Student: The target is a GNAT family N-acetyltransferase from Oceanospirillales: MTLAQRPPFHEFLHLSDGVLALRHKCYLQGKAAMDRVPAYLFSIVHIASDQLIGEIDLRLEPTEYLQQYGGQMGYHIDTAYRGHRFAVRACLLLQEVAHTHGMTELWITCNPDNLASRRTCELIGATYVNKVKVPFASELYWRGDRFKCRYLWDLTQQHYMPA

The starting binder is a nanobody, numbered sequentially along its chain: QVQLQESGGGLVQAGGSLRLSCTASGRTFIVNDTGWFRQAPGKEREFVATVNVYIGRTDYADSVKGRFTISRDNAKNTVYLQMNSLKPEDTAVYYCAADRWGYGDDEEVYDYWGQGTQVTVSS

Structure prediction before any mutation:
């Protein structure tokens, strides 16, 4: 066995902007049989209340499926904590993780009617690319998704919380 | 947010069959994979089988391939594990679990677990 087959995960102990922190939840191993790439999963902590308010993930490989439909980054913010741009903060904190893995861009997708997610993409500095149809054979279609708006987040630039 | 209830465990003779059921309730729309894990006395919990609730993709541990079949009934929010040709080494507590991430054979990704149901296979 060679060390080249180990997961490329790093430990991130201090991912915080003073308002939110990202706390390690698990490393998601890649599984060829499941068509899954390695990914980080973090819990999102609201520091002032010491509450777990959501989760955010980062997939480390940009497969065609992820570039077109699934996206490399996803998050959920609990309803009680929405409306404070916490999703924006959580996404910006992932830049350090992506940079550590040498990633120069990320693909992000969201349903066209998910206006909050589209706004988050804009606020983190991602660029709208196009809208695509979700394939009938995909998990996303059977969850109810029909179209995805695709955004490209250029990580050769540092992005900051907007004013 | 998701509650899981197992049923169908019990005592069965070697070579026999048993069907386990796992019914989900609550916010079931967040579930991506539903699977079965088992833990024999003094052993670590191990993966048995998983099914993607949307497209039906399945995966099995090598030790159960060809003998166990996982299936789903989405109208009832229920996943089944049909266990055939049972052996004494299949004796364990069987746990149903639900995963939101689609990484179904990795125990660490499952956020929702049932309480377990005992399966005992006698020789």
């Amino acid at each position: 066995m060679t060390l080249a087959q180990r997961p490329p995960f790093h430990e991130f102990l201090h991912l915080s902007d003073g308002v939110l922190a990202l706390r390690h939840k698990c490393y998601l191993q890649g599984k060829a049989a499941m068509d899954r790439v390695p990914a980080y999963l973090f819990s999102i902590v609201h520091i002032a209340s010491d509450q777990l308010i959501g989760e955010i993930d980062l997939r480390l490989e940009p497969t065609e499926y992820l570039q077109q439909y699934g996206g490399q980054m996803g998050y959920h913010i609990d309803t009680a904590y929405r409306g404070h741009r916490f999703a924006v903060r959580a996404c910006l904190l992932l830049q350090e993780v992506a940079h550590t893995h040498g990633m120069t861009e990320l693909w992000i997708t969201c349903n066209p009617d998910n206006l909050a997610s589209r706004r988050t993409c804009e606020l983190i500095g991602a660029t709208y690319v196009n809208k695509v149809k979700v394939p009938f054979a995909s998990e996303l279609y059977w969850r109810g998704d029909r179209f995805k708006c695709r955004y490209l987040w250029d990580l050769t630039q540092q992005h900051y919380m907007p004013a | 947010q998701v509650q899981l209830q197992e049923s169908g465990g019990g005592l069965v003779q070697a070579g026999g069959s048993l069907r386990l059921s796992c019914t989900a309730s609550g916010r079931t729309f967040i579930v991506n994979d539903t699977g079965w894990f088992r833990q024999a006395p003094g052993k670590e919990r191990e993966f048995v089988a998983t099914v993607n609730v949307y497209i039906g993709r399945t995966d099995y541990a090598d030790s159960v391939k060809g003998r166990f079949t996982i299936s789903r009934d989405n109208a009832k929010n229920t996943v089944y594990l049909q266990m055939n040709s049972l052996k004494p080494e299949d004796t364990a507590v069987y746990y149903c679990a639900a995963d939101r991430w689609g990484y179904g054979d990795d125990e660490e990704v499952y956020d929702y677990w049932g309480q377990g149901t005992q399966v005992t296979v006698s020789s």

Where do they meet?

Tutor: All structures and binding changes here are computed by a model, not measured. The nanobody's CDR1 and CDR2 reach a target helix bearing E139, W142 and R143. CDR3 lies across target strand residues K25, L28, L41 and E55, and a loop including Q29, K31, R36 and V37.

Student: What does N32I do in CDR1?

Tutor: It is predicted to bind better and becomes the best design so far. Asparagine hydrogen-bonds to target E139, whereas isoleucine rests against E139 and R143. Their side chains have nonpolar stems, which may suit a hydrophobic neighbor.

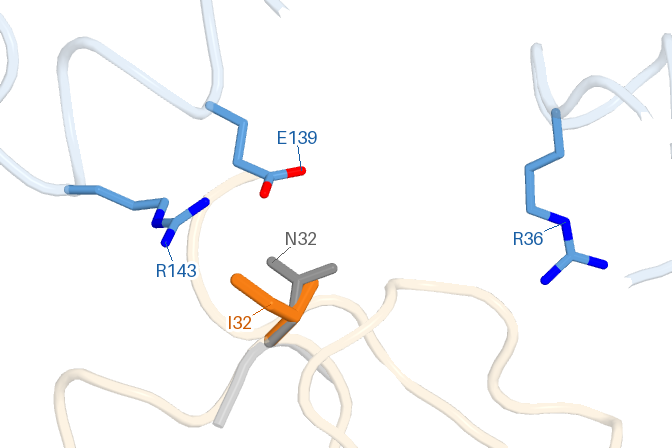
N32I near target R36, E139 and R143, with the old side chain gray, the new one orange and target residues blue. The close-ups each come from a single predicted structure, whose polar contacts are dashed; the text counts only contacts that most of the models share.

Student: And I55T with D99L?

Tutor: That variant is expected to be a far weaker binder, so neither is kept. Binder I55 leans on target E139, while D99 has no steady partner. The model cannot place the variant reliably, leaving its contacts unknown.

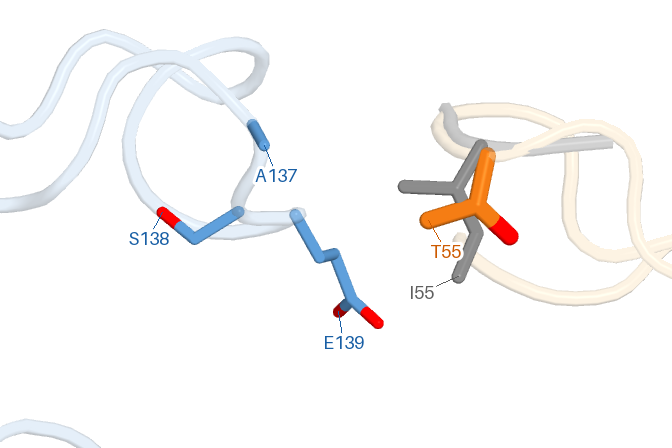
I55T laid onto the earlier pose, near target A137, S138 and E139.

Student: What about W101L and V109L in CDR3?

Tutor: They are predicted to bind far worse and are dropped. Binder W101 covers target L41 and E55, and V109 meets L28. No dependable pose emerges with the leucines; shape may matter beyond hydrophobicity.

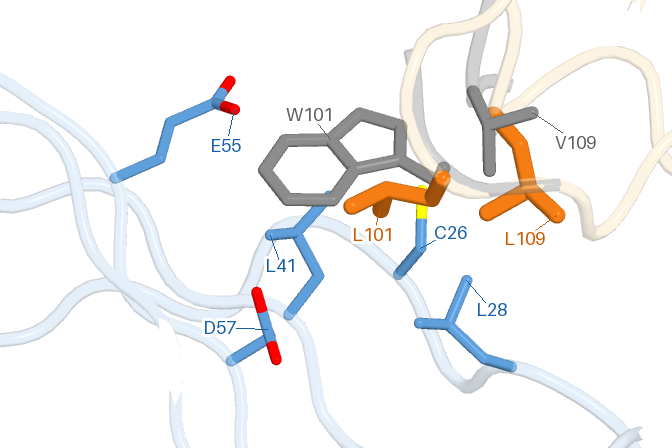
W101L and V109L with target C26, L28, L41, E55 and D57.

Student: How do R57L and Y103F fare?

Tutor: By the model, this variant is much less likely to bind, and it is set aside. Binder R57 contacts target M34 and forms a salt bridge with D35. Y103 nestles against target L28, Q29 and R36 and hydrogen-bonds to the V37 backbone. The substitutions remove a charge and a hydroxyl, but with the pose uncertain, neither can be singled out.

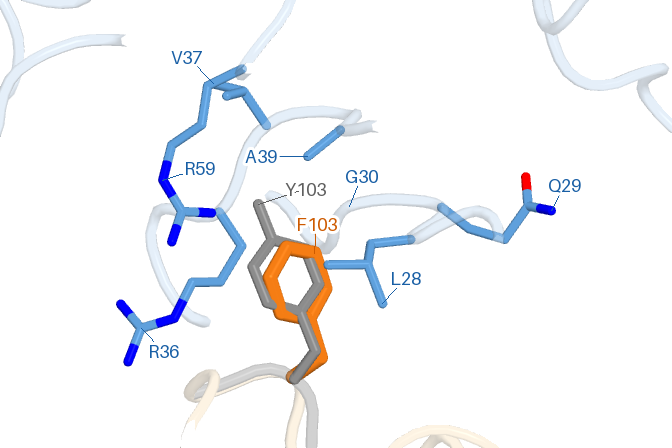
Y103F with target L28, Q29, R36 and V37.

Student: Suppose Y103F comes with D111N?

Tutor: That is predicted to be strongly deleterious and is discarded. Binder D111 forms a salt bridge with target K25, though it also sits near negative E55. Asparagine would give up both attraction and repulsion, on top of the lost tyrosine hydroxyl. The new placement is unresolved.

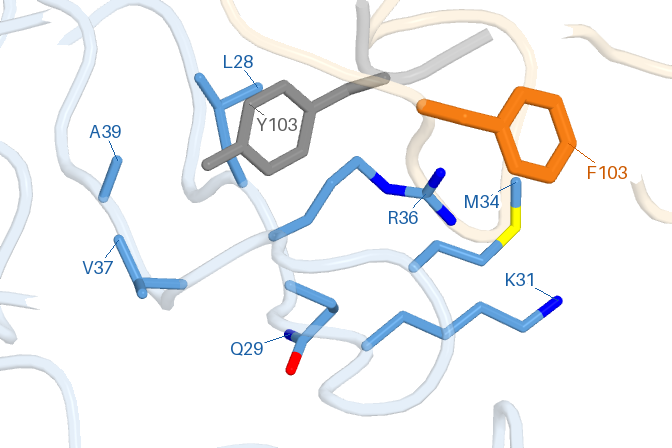
Y103F beside target L28, K31, R36 and V37.

Student: And Y54K with Y103F?

Tutor: The model expects a much weaker binder, so the N32I design stays. Binder Y54 lays its ring against target E139, W142 and R143, a broad surface lysine could hardly supply. No trustworthy pose appears, and since Y103F never comes alone, its share is unknown.

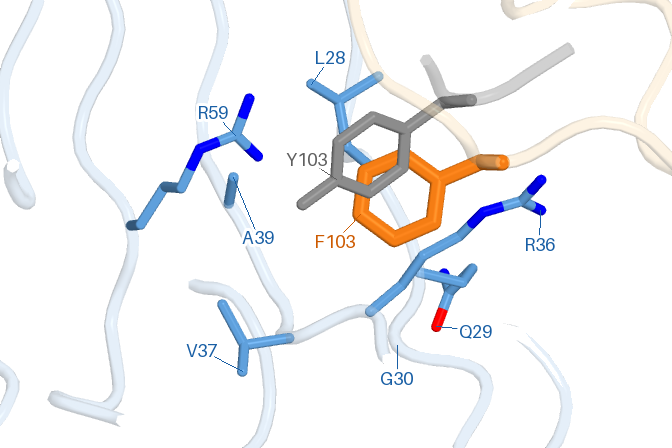
Y103F near target Q29, R36, V37 and A39.

Student: What happens with W101K?

Tutor: It is predicted to bind worse and is not adopted. Lysine could pair with target E55, but it gives up the large ring covering L41 and E55, and the model settles on no pose.

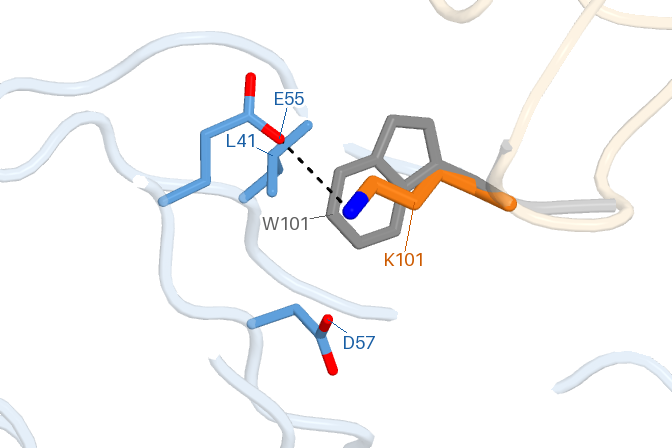
W101K with target L41, E55 and D57.

Student: How about Y54R and D106P?

Tutor: Together they are predicted to be highly deleterious and are left behind. Arginine would replace the binder's ring with a positive charge near target R143. Binder D106 only grazes target Y27, but proline could distort CDR3. Without a reliable pose, both explanations are conjecture.

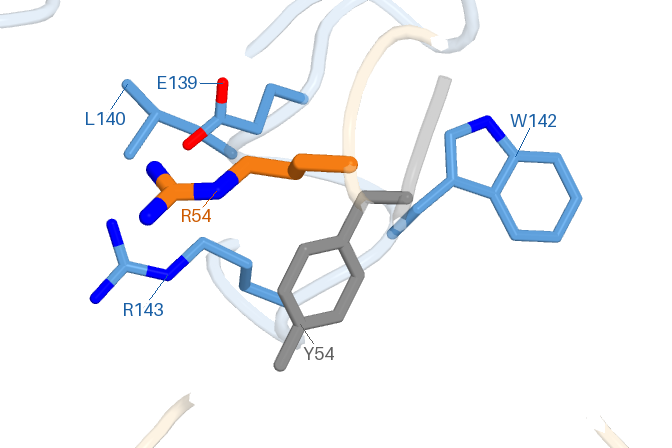
Y54R laid onto the earlier pose, near target E139, W142 and R143.

Student: And D106Y with D111P?

Tutor: This variant is far less likely to bind, by the model, and is not kept. Tyrosine adds bulk where the binder hardly touches the target, while proline removes the charge paired with target K25 and restricts the backbone. The pose is too uncertain to separate their effects.

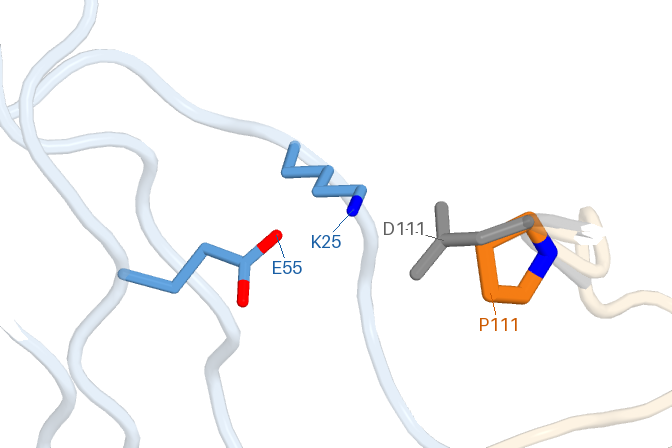
D111P laid onto the earlier pose, near target K25 and E55.

Student: What do D59S and Y103N do?

Tutor: They are predicted to bind much worse, so both go. Serine cannot keep binder D59's salt bridge to target K31, and asparagine lacks the ring that fits among target L28, Q29 and R36. No clear arrangement replaces the old one.

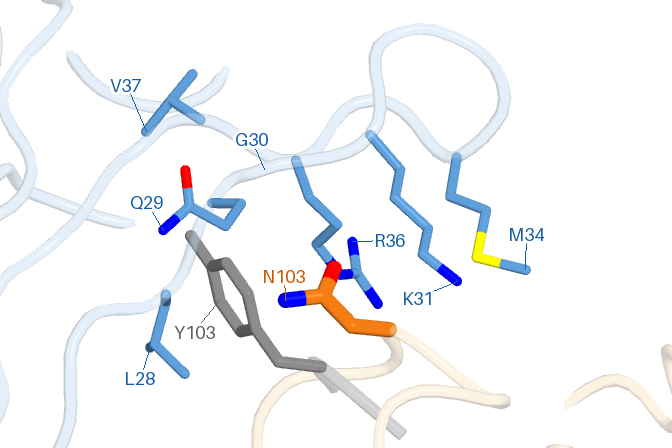
Y103N with target L28, Q29, K31, R36 and V37.

Student: What about G102A?

Tutor: Alone, it is expected to make a far weaker binder, and glycine stays. The binder's G102 backbone hydrogen-bonds to target R36. Perhaps the loop needs a conformation favoring glycine, or has no room for a methyl group; the variant yields no dependable pose to check.

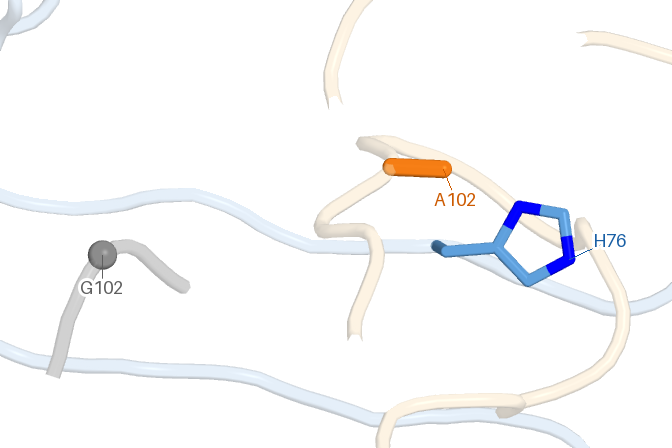
G102A laid onto the earlier pose, near target H76.

Student: And Y103N with E108D?

Tutor: The pair is predicted to be strongly deleterious and is dropped. Besides losing the tyrosine ring, it shortens binder E108, which rests on target C26. Where this variant would sit is unclear.

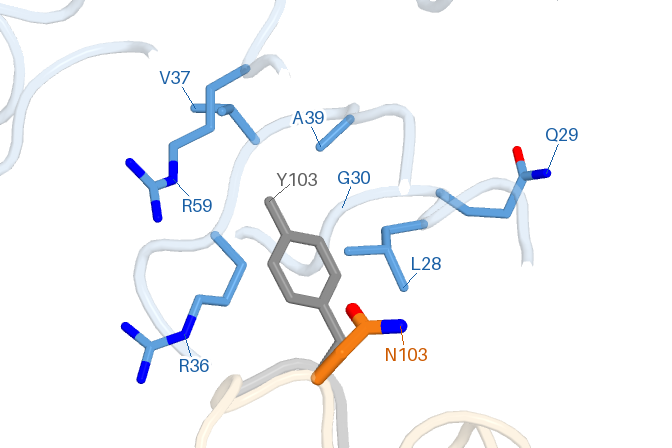
Y103N among target L28, Q29, R36 and A39.

Student: How do I32Q and Y54H compare?

Tutor: They are predicted to bind far worse, leaving the best design so far unchanged. Both binder positions face the target helix around E139 and R143. More polar replacements may cover it poorly, though the model finds no convincing pose.

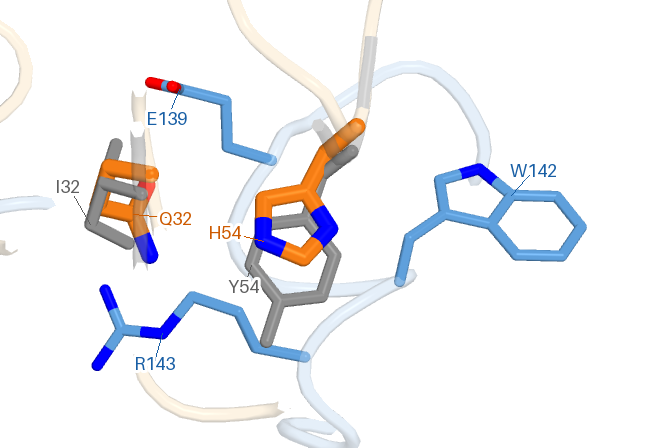
Y54H and I32Q with target E139, W142 and R143.

Student: What does D99N do?

Tutor: It is predicted to be about neutral and is not taken up. Neither side chain touches the target steadily. Binder R100 is no longer close to the like-charged target K25, without evident benefit.

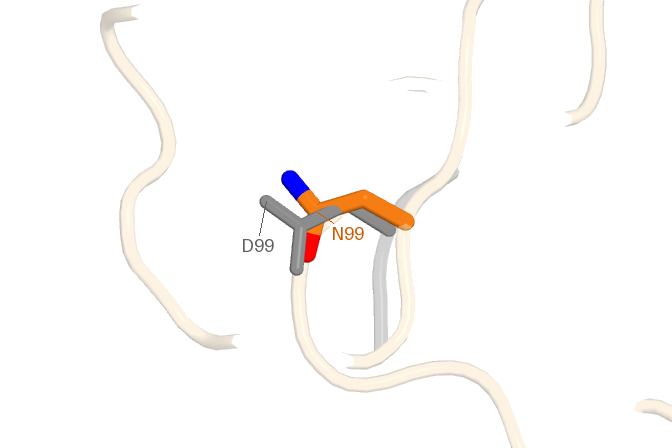
D99N, with no target residue close enough to draw.

Student: And W101K with D106Y?

Tutor: This is expected to be a stronger binder, and becomes the best design so far. Binder K101 retains contact with target L41, forms a salt bridge with E55 and makes a backbone hydrogen bond to R59. Y106, replacing a marginal contact, spreads over target C26, L28 and Q29 and hydrogen-bonds to the Q29 backbone.

Elsewhere, binder E108 gains a backbone hydrogen bond to target K25, R100 leaves target E55 and K25, and G102 loses its bond to target R36. Since W101K alone is predicted to be deleterious, the new tyrosine plausibly anchors a loop arrangement in which lysine works.

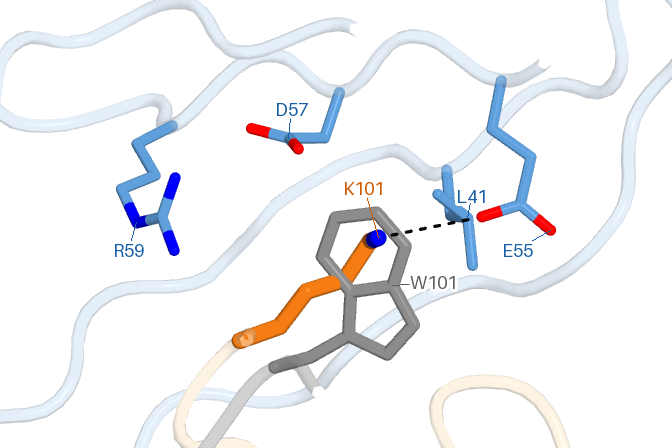
W101K with target L41, E55, D57 and R59.

Student: What about F29A with D99N?

Tutor: The variant is predicted to bind better and takes over as the best design so far. Binder position 29 only brushes target R143 before and after, and 99 still has no steady partner, so contacts do not explain the gain. D99N's earlier neutrality points toward F29A, but that was in a different background.

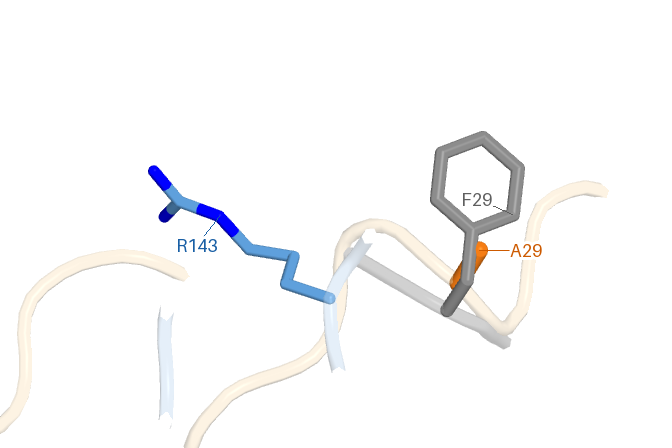
F29A near target R143.

Student: And Y54D with D59S?

Tutor: By the model, it is much less likely to bind, and neither is kept. Binder D54 gains a salt bridge to target R143 but loses the ring's contacts with E139 and W142. S59 gives up the bridge to target K31 and merely skims M34. The new charge pair apparently cannot repay these losses.

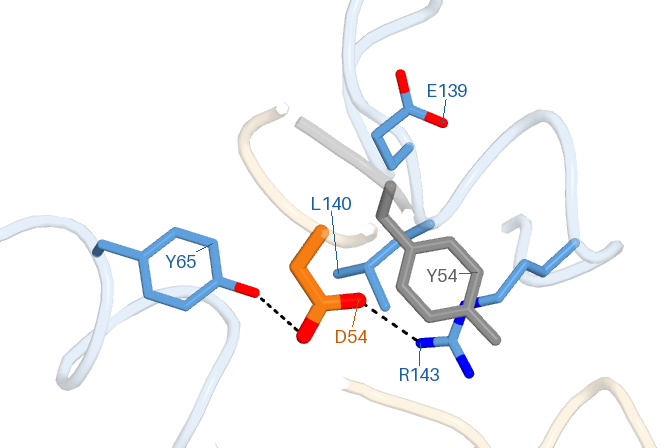
Y54D, with the old binder laid onto the new pose, near target Y65, E139 and R143.

Student: What does Y103P do?

Tutor: It is predicted to be severely deleterious, so tyrosine stays. Here binder Y103 fits against target L28, R36 and A39 and hydrogen-bonds to the V37 backbone. Proline lacks that reach and may also bend the loop; no reliable pose remains.

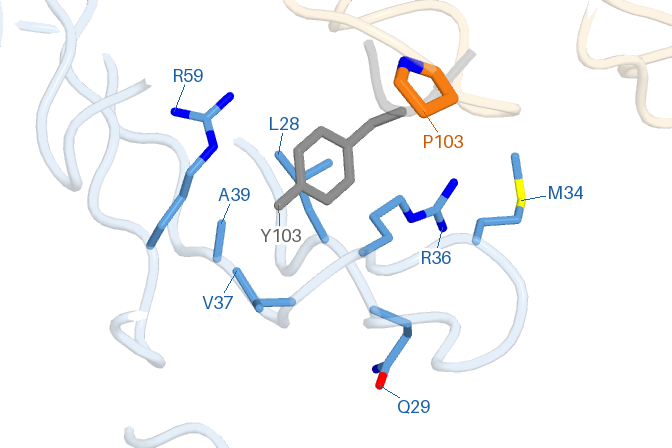
Y103P laid onto the earlier pose, near target L28, R36, V37 and A39.

Student: Which design is best overall?

Tutor: The one carrying F29A, N32I, D99N, W101K and D106Y, predicted to bind far better than the start, with a confidently modelled interface: QVQLQESGGGLVQAGGSLRLSCTASGRTAIVIDTGWFRQAPGKEREFVATVNVYIGRTDYADSVKGRFTISRDNAKNTVYLQMNSLKPEDTAVYYCAANRKGYGDYEEVYDYWGQGTQVTVSS

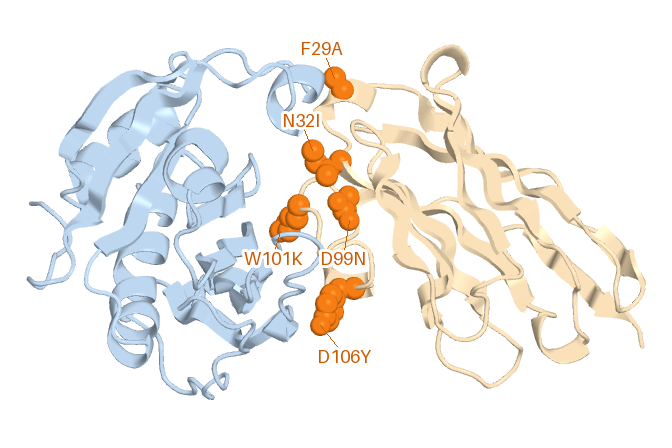
The final complex, with the target pale blue, the binder pale orange and side chains differing from the start as orange spheres.

Student: So what does this target want from a binder?

Tutor: The predictions favor hydrophobic and aromatic cover on the target's E139 to R143 helix, from binder I32, Y54 and I55, with N52 hydrogen-bonding to E139. Around target L28, they favor tyrosines at binder 103 and 106, which combine ring contacts with hydrogen bonds to the target backbone, and V109 alongside. Charges complete the modelled interface: binder D59 and D105 pair with target K31, D105 also with R36, and K101 with E55, though that lysine is favored only alongside Y106.

The predictions argue against enlarging binder G102 or putting proline at 103. Every variant replacing Y54 or Y103, or adding proline to CDR3, is also predicted to bind far worse, although most carry a second substitution that may share the blame.